Target, a DUF4116 domain-containing protein from Eubacteriales (possibly one domain of it): MEDPDVTEMRKNCNNREYVLNAVKGKGKLLEFAAPEFHDDEEIVKTALEQDGEAMEFVSDRLKDNKDLMLLAIKGAPWTACYASDKLRADKDVIMASVQTYGQTLYFASEKLRDDKDIVKAAVSNKGLIVKFASYRLRNDKEIAEIAVKQDKRAFQFLTKELKSDEEIKSLLG

Starting design, an 83-residue minibinder: SLSEAQEEALDRADEIMEELEEEAEELEDEDEDEDEFLGLVAEAEEAIEILEELGLPHNAKFKRAQVENVKKRVEEKKEAKAQ

The site is mostly helical. It offers aromatic side chains (W78, Y82, Y106, F107, F132 and loop residue Y101), along with C81, polar Q103 and T104, and charged E53, E56, R88, K131 and R153. The binder meets it with helices 1 and 3. Every structure and outcome described here is computed, and none is measured.

## H58Y + F62V + V70Y

On binder helix 3, H58 rests against the target's W78, F62 sits among W78, C81, Y101, Q103, T104 and F107, and V70 grazes Y106. The mutant scores far below the parent sequence. No reliable binding pose emerges. Shrinking the well-surrounded F62 to valine is a plausible cause, but either new tyrosine could contribute.

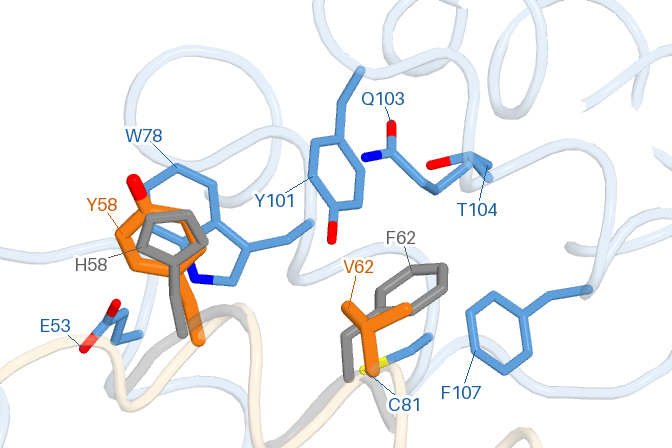
F62V and H58Y near target W78, Y101 and F107, with old side chains gray, new ones orange and target residues blue. Dashes in these pictures mark polar contacts in a single prediction; a bond that most other predictions lack is treated as absent in the text.

## E21K

E21, on binder helix 1, lies against the target's Y106 and hydrogen-bonds to it. Reversing its charge is predicted to make binding much worse. K21 only brushes F132, and binder N69 also loses its hydrogen bond to Y106, although binder E18 now touches target K131. A carboxylate can accept a hydrogen bond from a tyrosine hydroxyl and lysine cannot, which probably explains part of the loss.

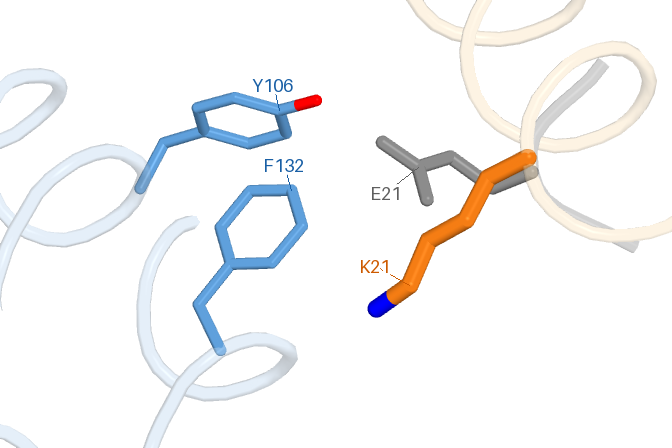
E21K with target Y106 and F132.

## K72F + R73I

Further along binder helix 3, K72 and R73 lightly touch the target's D85 and Y106, respectively. Making both hydrophobic scores far below the parent sequence. The complex cannot be placed with confidence. Such faint contacts hardly explain this, though losing positive charge near D85 might matter.

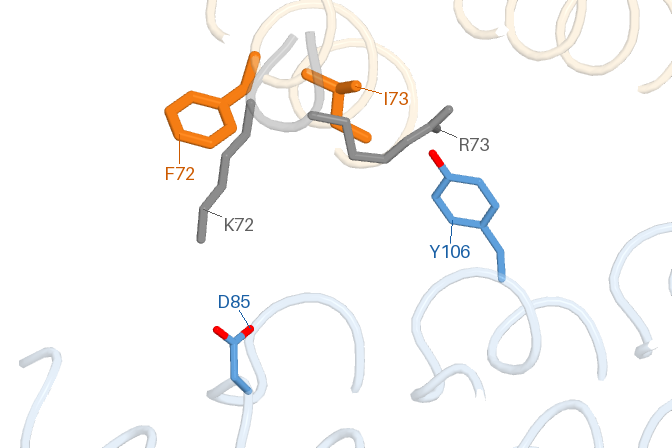
K72F and R73I with target D85 and Y106.

## N59Q + K63T

Both swaps are on binder helix 3, where N59 skims the target's Y101 and K63 has no lasting contact. The mutant is predicted to bind better and becomes the parent sequence. Q59 still only skims Y101 and T63 gains no partner, so their contacts explain neither the gain nor which swap supplies it.

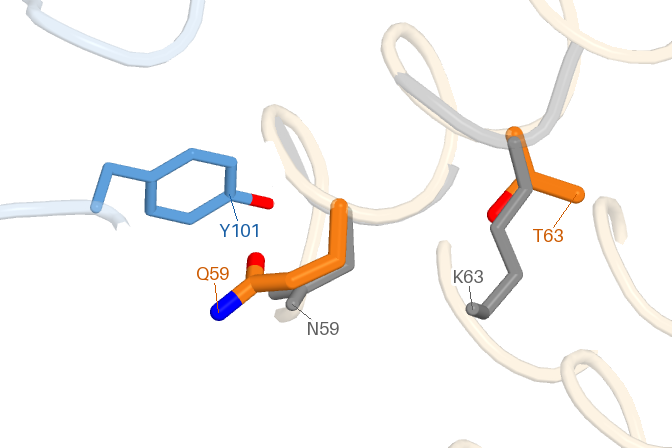
N59Q and K63T with target Y101.

## N69M

In the new parent sequence, N69 on helix 3 hydrogen-bonds to the target's R88 and leans on F107. Methionine scores about level with it and is not kept. M69 lies against both Y106 and F107, so extra nonpolar contact may offset the missing hydrogen bond.

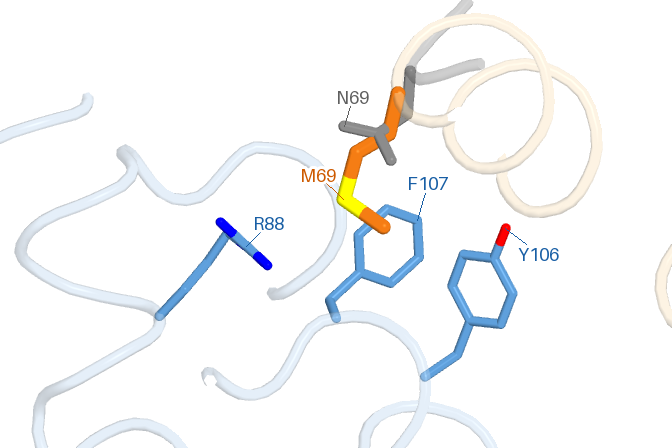
N69M with target R88, Y106 and F107.

## M17R

M17, on binder helix 1, has no consistent target contact. Arginine here scores above the parent sequence and is carried forward. R17 lies against the target's Y106 and F132, while binder D14 gains a salt bridge to target K131. Arginine's long chain and flat, charged tip suit aromatic rings, and these gains apparently outweigh having the positive K131 close by.

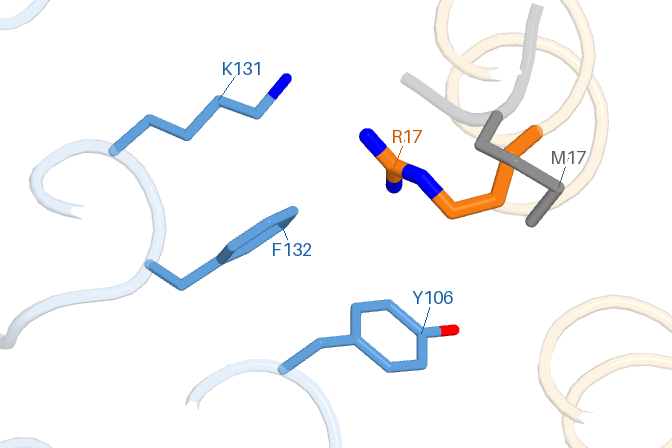
M17R with target Y106, K131 and F132.

## R17Q

This swap replaces the binder arginine resting on the target's Y106 and F132, near K131. The mutant is predicted to bind worse, and R17 stays. Q17 just reaches Y106. Binder E18 takes over the K131 salt bridge from D14, and binder N69 regains a hydrogen bond to Y106. A shorter, polar side chain may be a poor match for this aromatic surface.

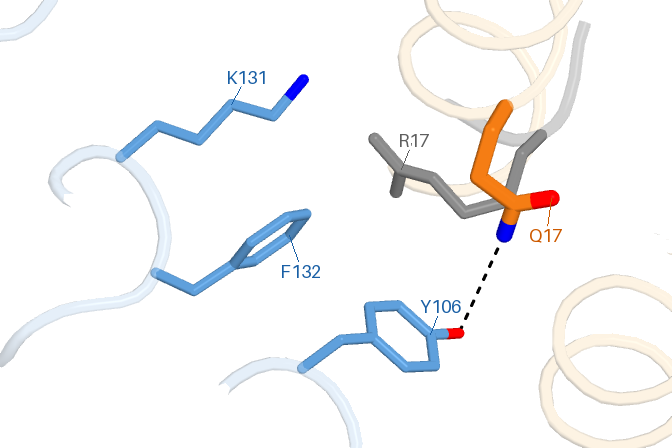
R17Q with target Y106, K131 and F132.

## R17Q + A65N

Binder R17 again gives up its place on the target's Y106 and F132, and A65, which sits against target C81 from helix 3, becomes asparagine. The pair scores far below the parent sequence. There is no dependable pose. R17Q alone costs less, so A65N probably adds damage, perhaps by forcing a larger polar group into a close nonpolar contact.

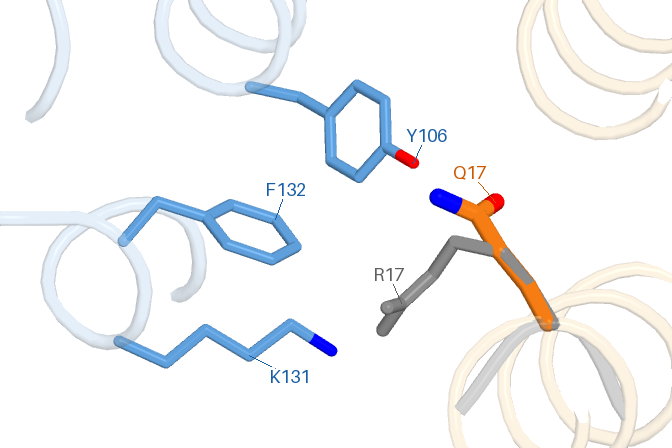
R17Q with target Y106, K131 and F132, the mutant superimposed on the earlier design's pose.

## D14Y + R17E + E21Q

These swaps run along one face of binder helix 1. D14 pairs with the target's K131, R17 covers Y106 and F132, and E21 hydrogen-bonds to Y106. Predicted binding is much worse, and no trustworthy pose is found. The salt bridge, the aromatic packing and the hydrogen bond are all put at risk together, so no single swap can be blamed.

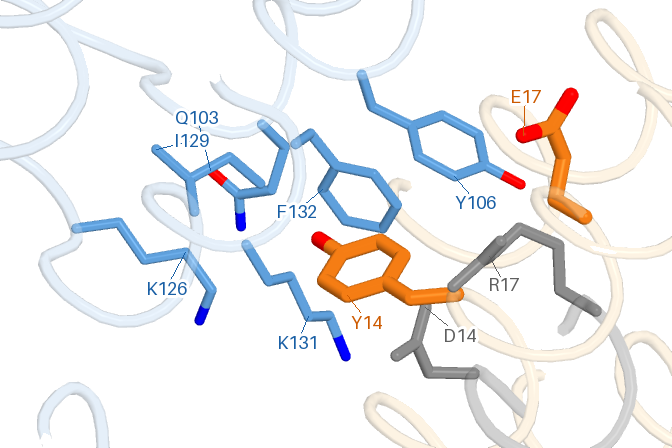
D14Y and R17E near target Y106, K131 and F132.

## K61Q

K61, on binder helix 3, forms a salt bridge with the target's E56. Glutamine scores below the parent sequence. Q61 hydrogen-bonds to W78 and Y82 and rests on Y82, but these neutral, largely polar contacts seem not to repay the lost charge pair.

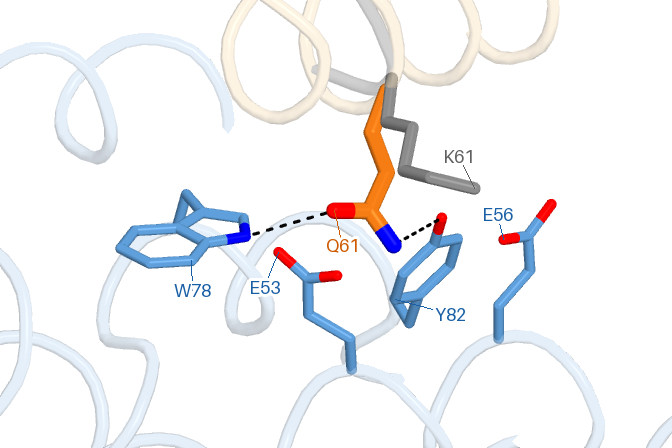
K61Q with target E56, W78 and Y82.

## E43Q + I50V + P57T

Binder E43 and I50 are on helix 2 and P57 is on helix 3, none in steady contact with the target. The mutant is predicted to bind better, and all three swaps join the parent sequence. The new residues make no steady contact either. An effect on the binder's own fold is conceivable, but the interface offers no explanation and the swaps are not tested separately.

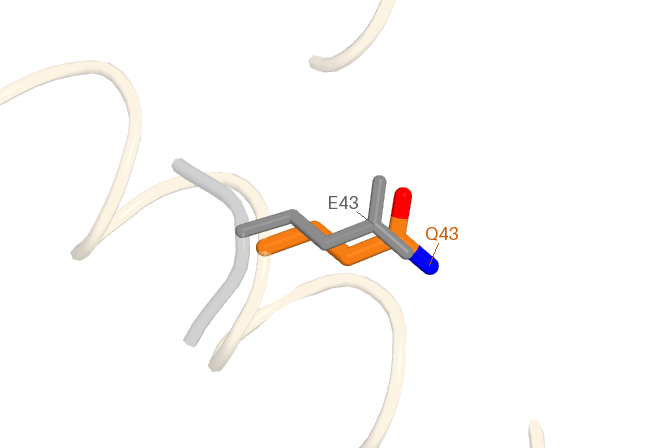
E43Q, with no target residue near enough to show.

## K61L

Binder K61, the partner of the target's E56, now becomes hydrophobic. Predicted binding is about unchanged, and lysine stays. L61 nestles against the target's E53, W78 and Y82. The salt bridge is therefore replaceable, and leucine's nonpolar fit to the rings probably compensates in a way that glutamine's contacts do not.

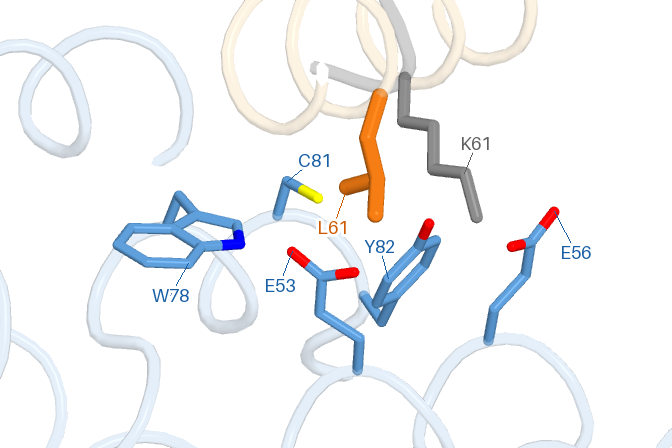
K61L with target E53, E56, W78 and Y82.

## Q59R + F62I + N69V

On binder helix 3, Q59 grazes the target's Y101, F62 fills the space between W78, Y101, F107 and their neighbours, and N69 contacts R88 and F107. The mutant falls far below the parent sequence in score. Its pose is too uncertain to read. Losing the F62 ring is again a suspect, but two other swaps come with it.

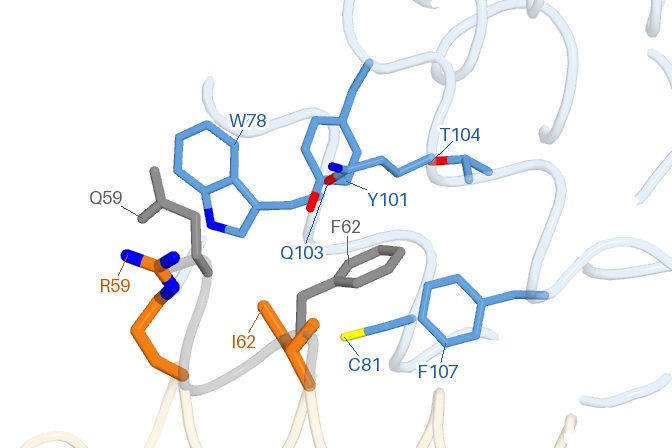
F62I and Q59R near target W78, Y101 and F107.

## F62L

Here binder F62 changes alone, amid the target's W78, C81, Y101, Q103, T104 and F107. Leucine is predicted to bind much worse. It keeps Y101, Q103 and F107 but no longer packs against W78, C81 or T104. Hydrophobicity alone seems insufficient: the pocket appears to need a broad, flat ring, which also fits the results for the mutants carrying valine and isoleucine.

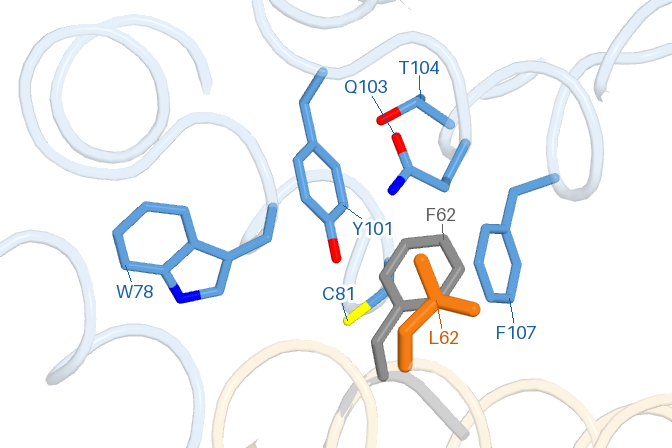
F62L with target W78, C81, Y101, Q103, T104 and F107.

## E21M + A65Y

Binder E21 hydrogen-bonds to the target's Y106, and binder A65 sits against C81. This mutant scores far below the parent sequence. The binder adopts a different pose, with M21 lacking a steady partner and Y65 only brushing the target's D60, K63, C81, Y82 and A83. Tyrosine may not fit where alanine does, and methionine cannot replace glutamate's hydrogen bond. Either could drive the move.

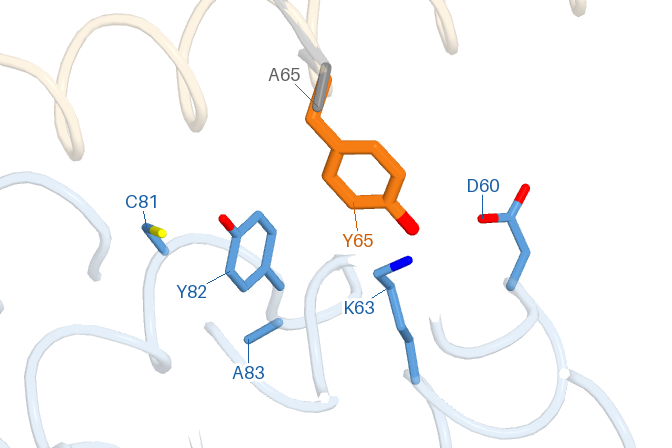
A65Y with target D60, K63, C81, Y82 and A83, the old binder superimposed on the new pose.

## R17I

Isoleucine replaces the binder arginine on the target's Y106 and F132. It scores about the same as the parent sequence, which keeps R17. I17 makes only light contact with Y106, and binder E18 again replaces D14 as the partner of target K131. Glutamine gives much the same rearrangement yet scores lower, so the contacts don't explain the difference, and neither the F132 contact nor the D14 bridge looks indispensable.

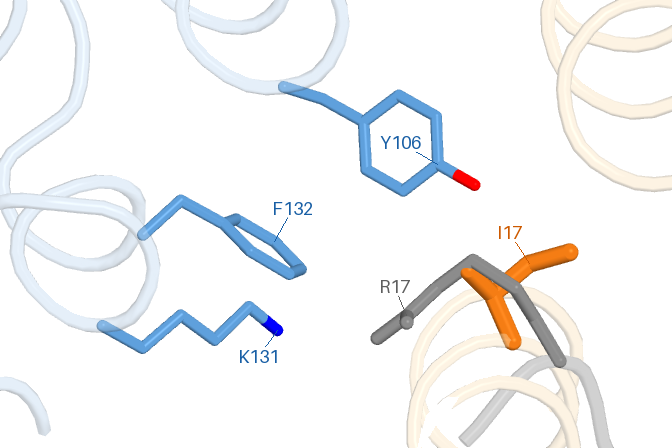
R17I with target Y106, K131 and F132.

## D14A

D14, on binder helix 1, forms the salt bridge with the target's K131. With alanine, predicted binding is worse. A14 has no lasting contact, binder E18 picks up K131, and binder R17 comes off F132. D14 may help position the arginine by tempering the repulsion between R17 and K131.

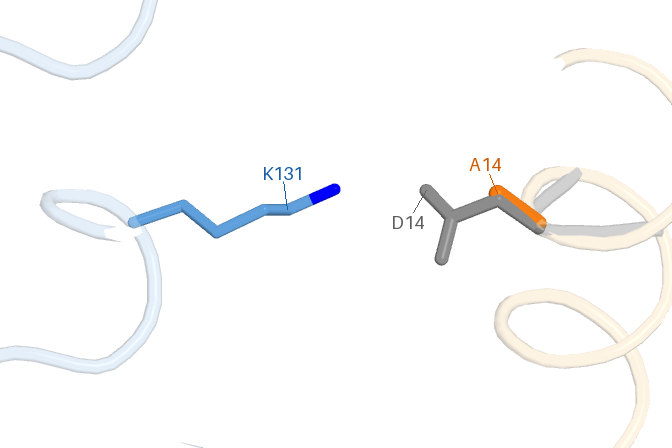
D14A with target K131.

## A82K

A82, at the end of binder helix 3, has no steady target contact. Lysine leaves predicted binding essentially unchanged and is not kept. K82 finds no partner either, as expected so far from the site.

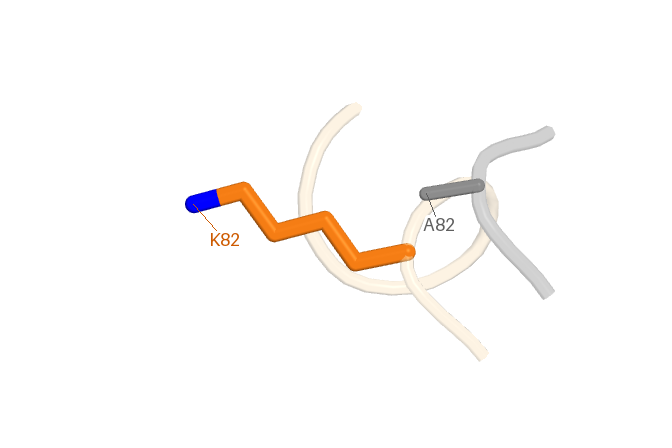
A82K, with no target residue near enough to show.

## The resulting design

The best design carries M17R + E43Q + I50V + P57T + N59Q + K63T. It scores far above the start and has a confidently predicted interface.

Its sequence: SLSEAQEEALDRADEIREELEEEAEELEDEDEDEDEFLGLVAQAEEAIEVLEELGLTHQAKFTRAQVENVKKRVEEKKEAKAQ

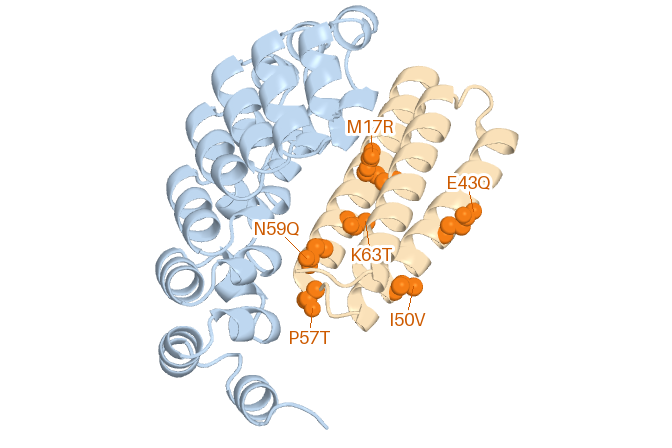
The whole final complex, with the target pale blue, the binder pale orange and side chains that differ from the start as orange spheres.

The predictions favor a binder that covers the target's aromatic surface from two helices. On helix 3, keep phenylalanine at 62 in the pocket lined by W78, C81, Y101, Q103, T104 and F107, since every mutant with an aliphatic residue there scores far lower. Binder H58 and Q66 extend that packing to either side. A small residue looks safest at 65, against target C81, although larger ones are tested only alongside other swaps. Position 61 takes either lysine for target E56 or leucine for W78 and Y82, while glutamine does less well. Position 69 accepts asparagine or methionine.

On helix 1, the predictions favor glutamate at 21 for the target's Y106, and arginine at 17 over Y106 and F132, supported by aspartate at 14 for K131. Isoleucine at 17 does about as well. Avoid lysine at 21, glutamine at 17, alanine at 14, and making binder K72 and R73 hydrophobic together. Keep the swaps at 43, 50, 57, 59 and 63 as well, since they improve predicted binding in their groups despite making little or no contact with the target.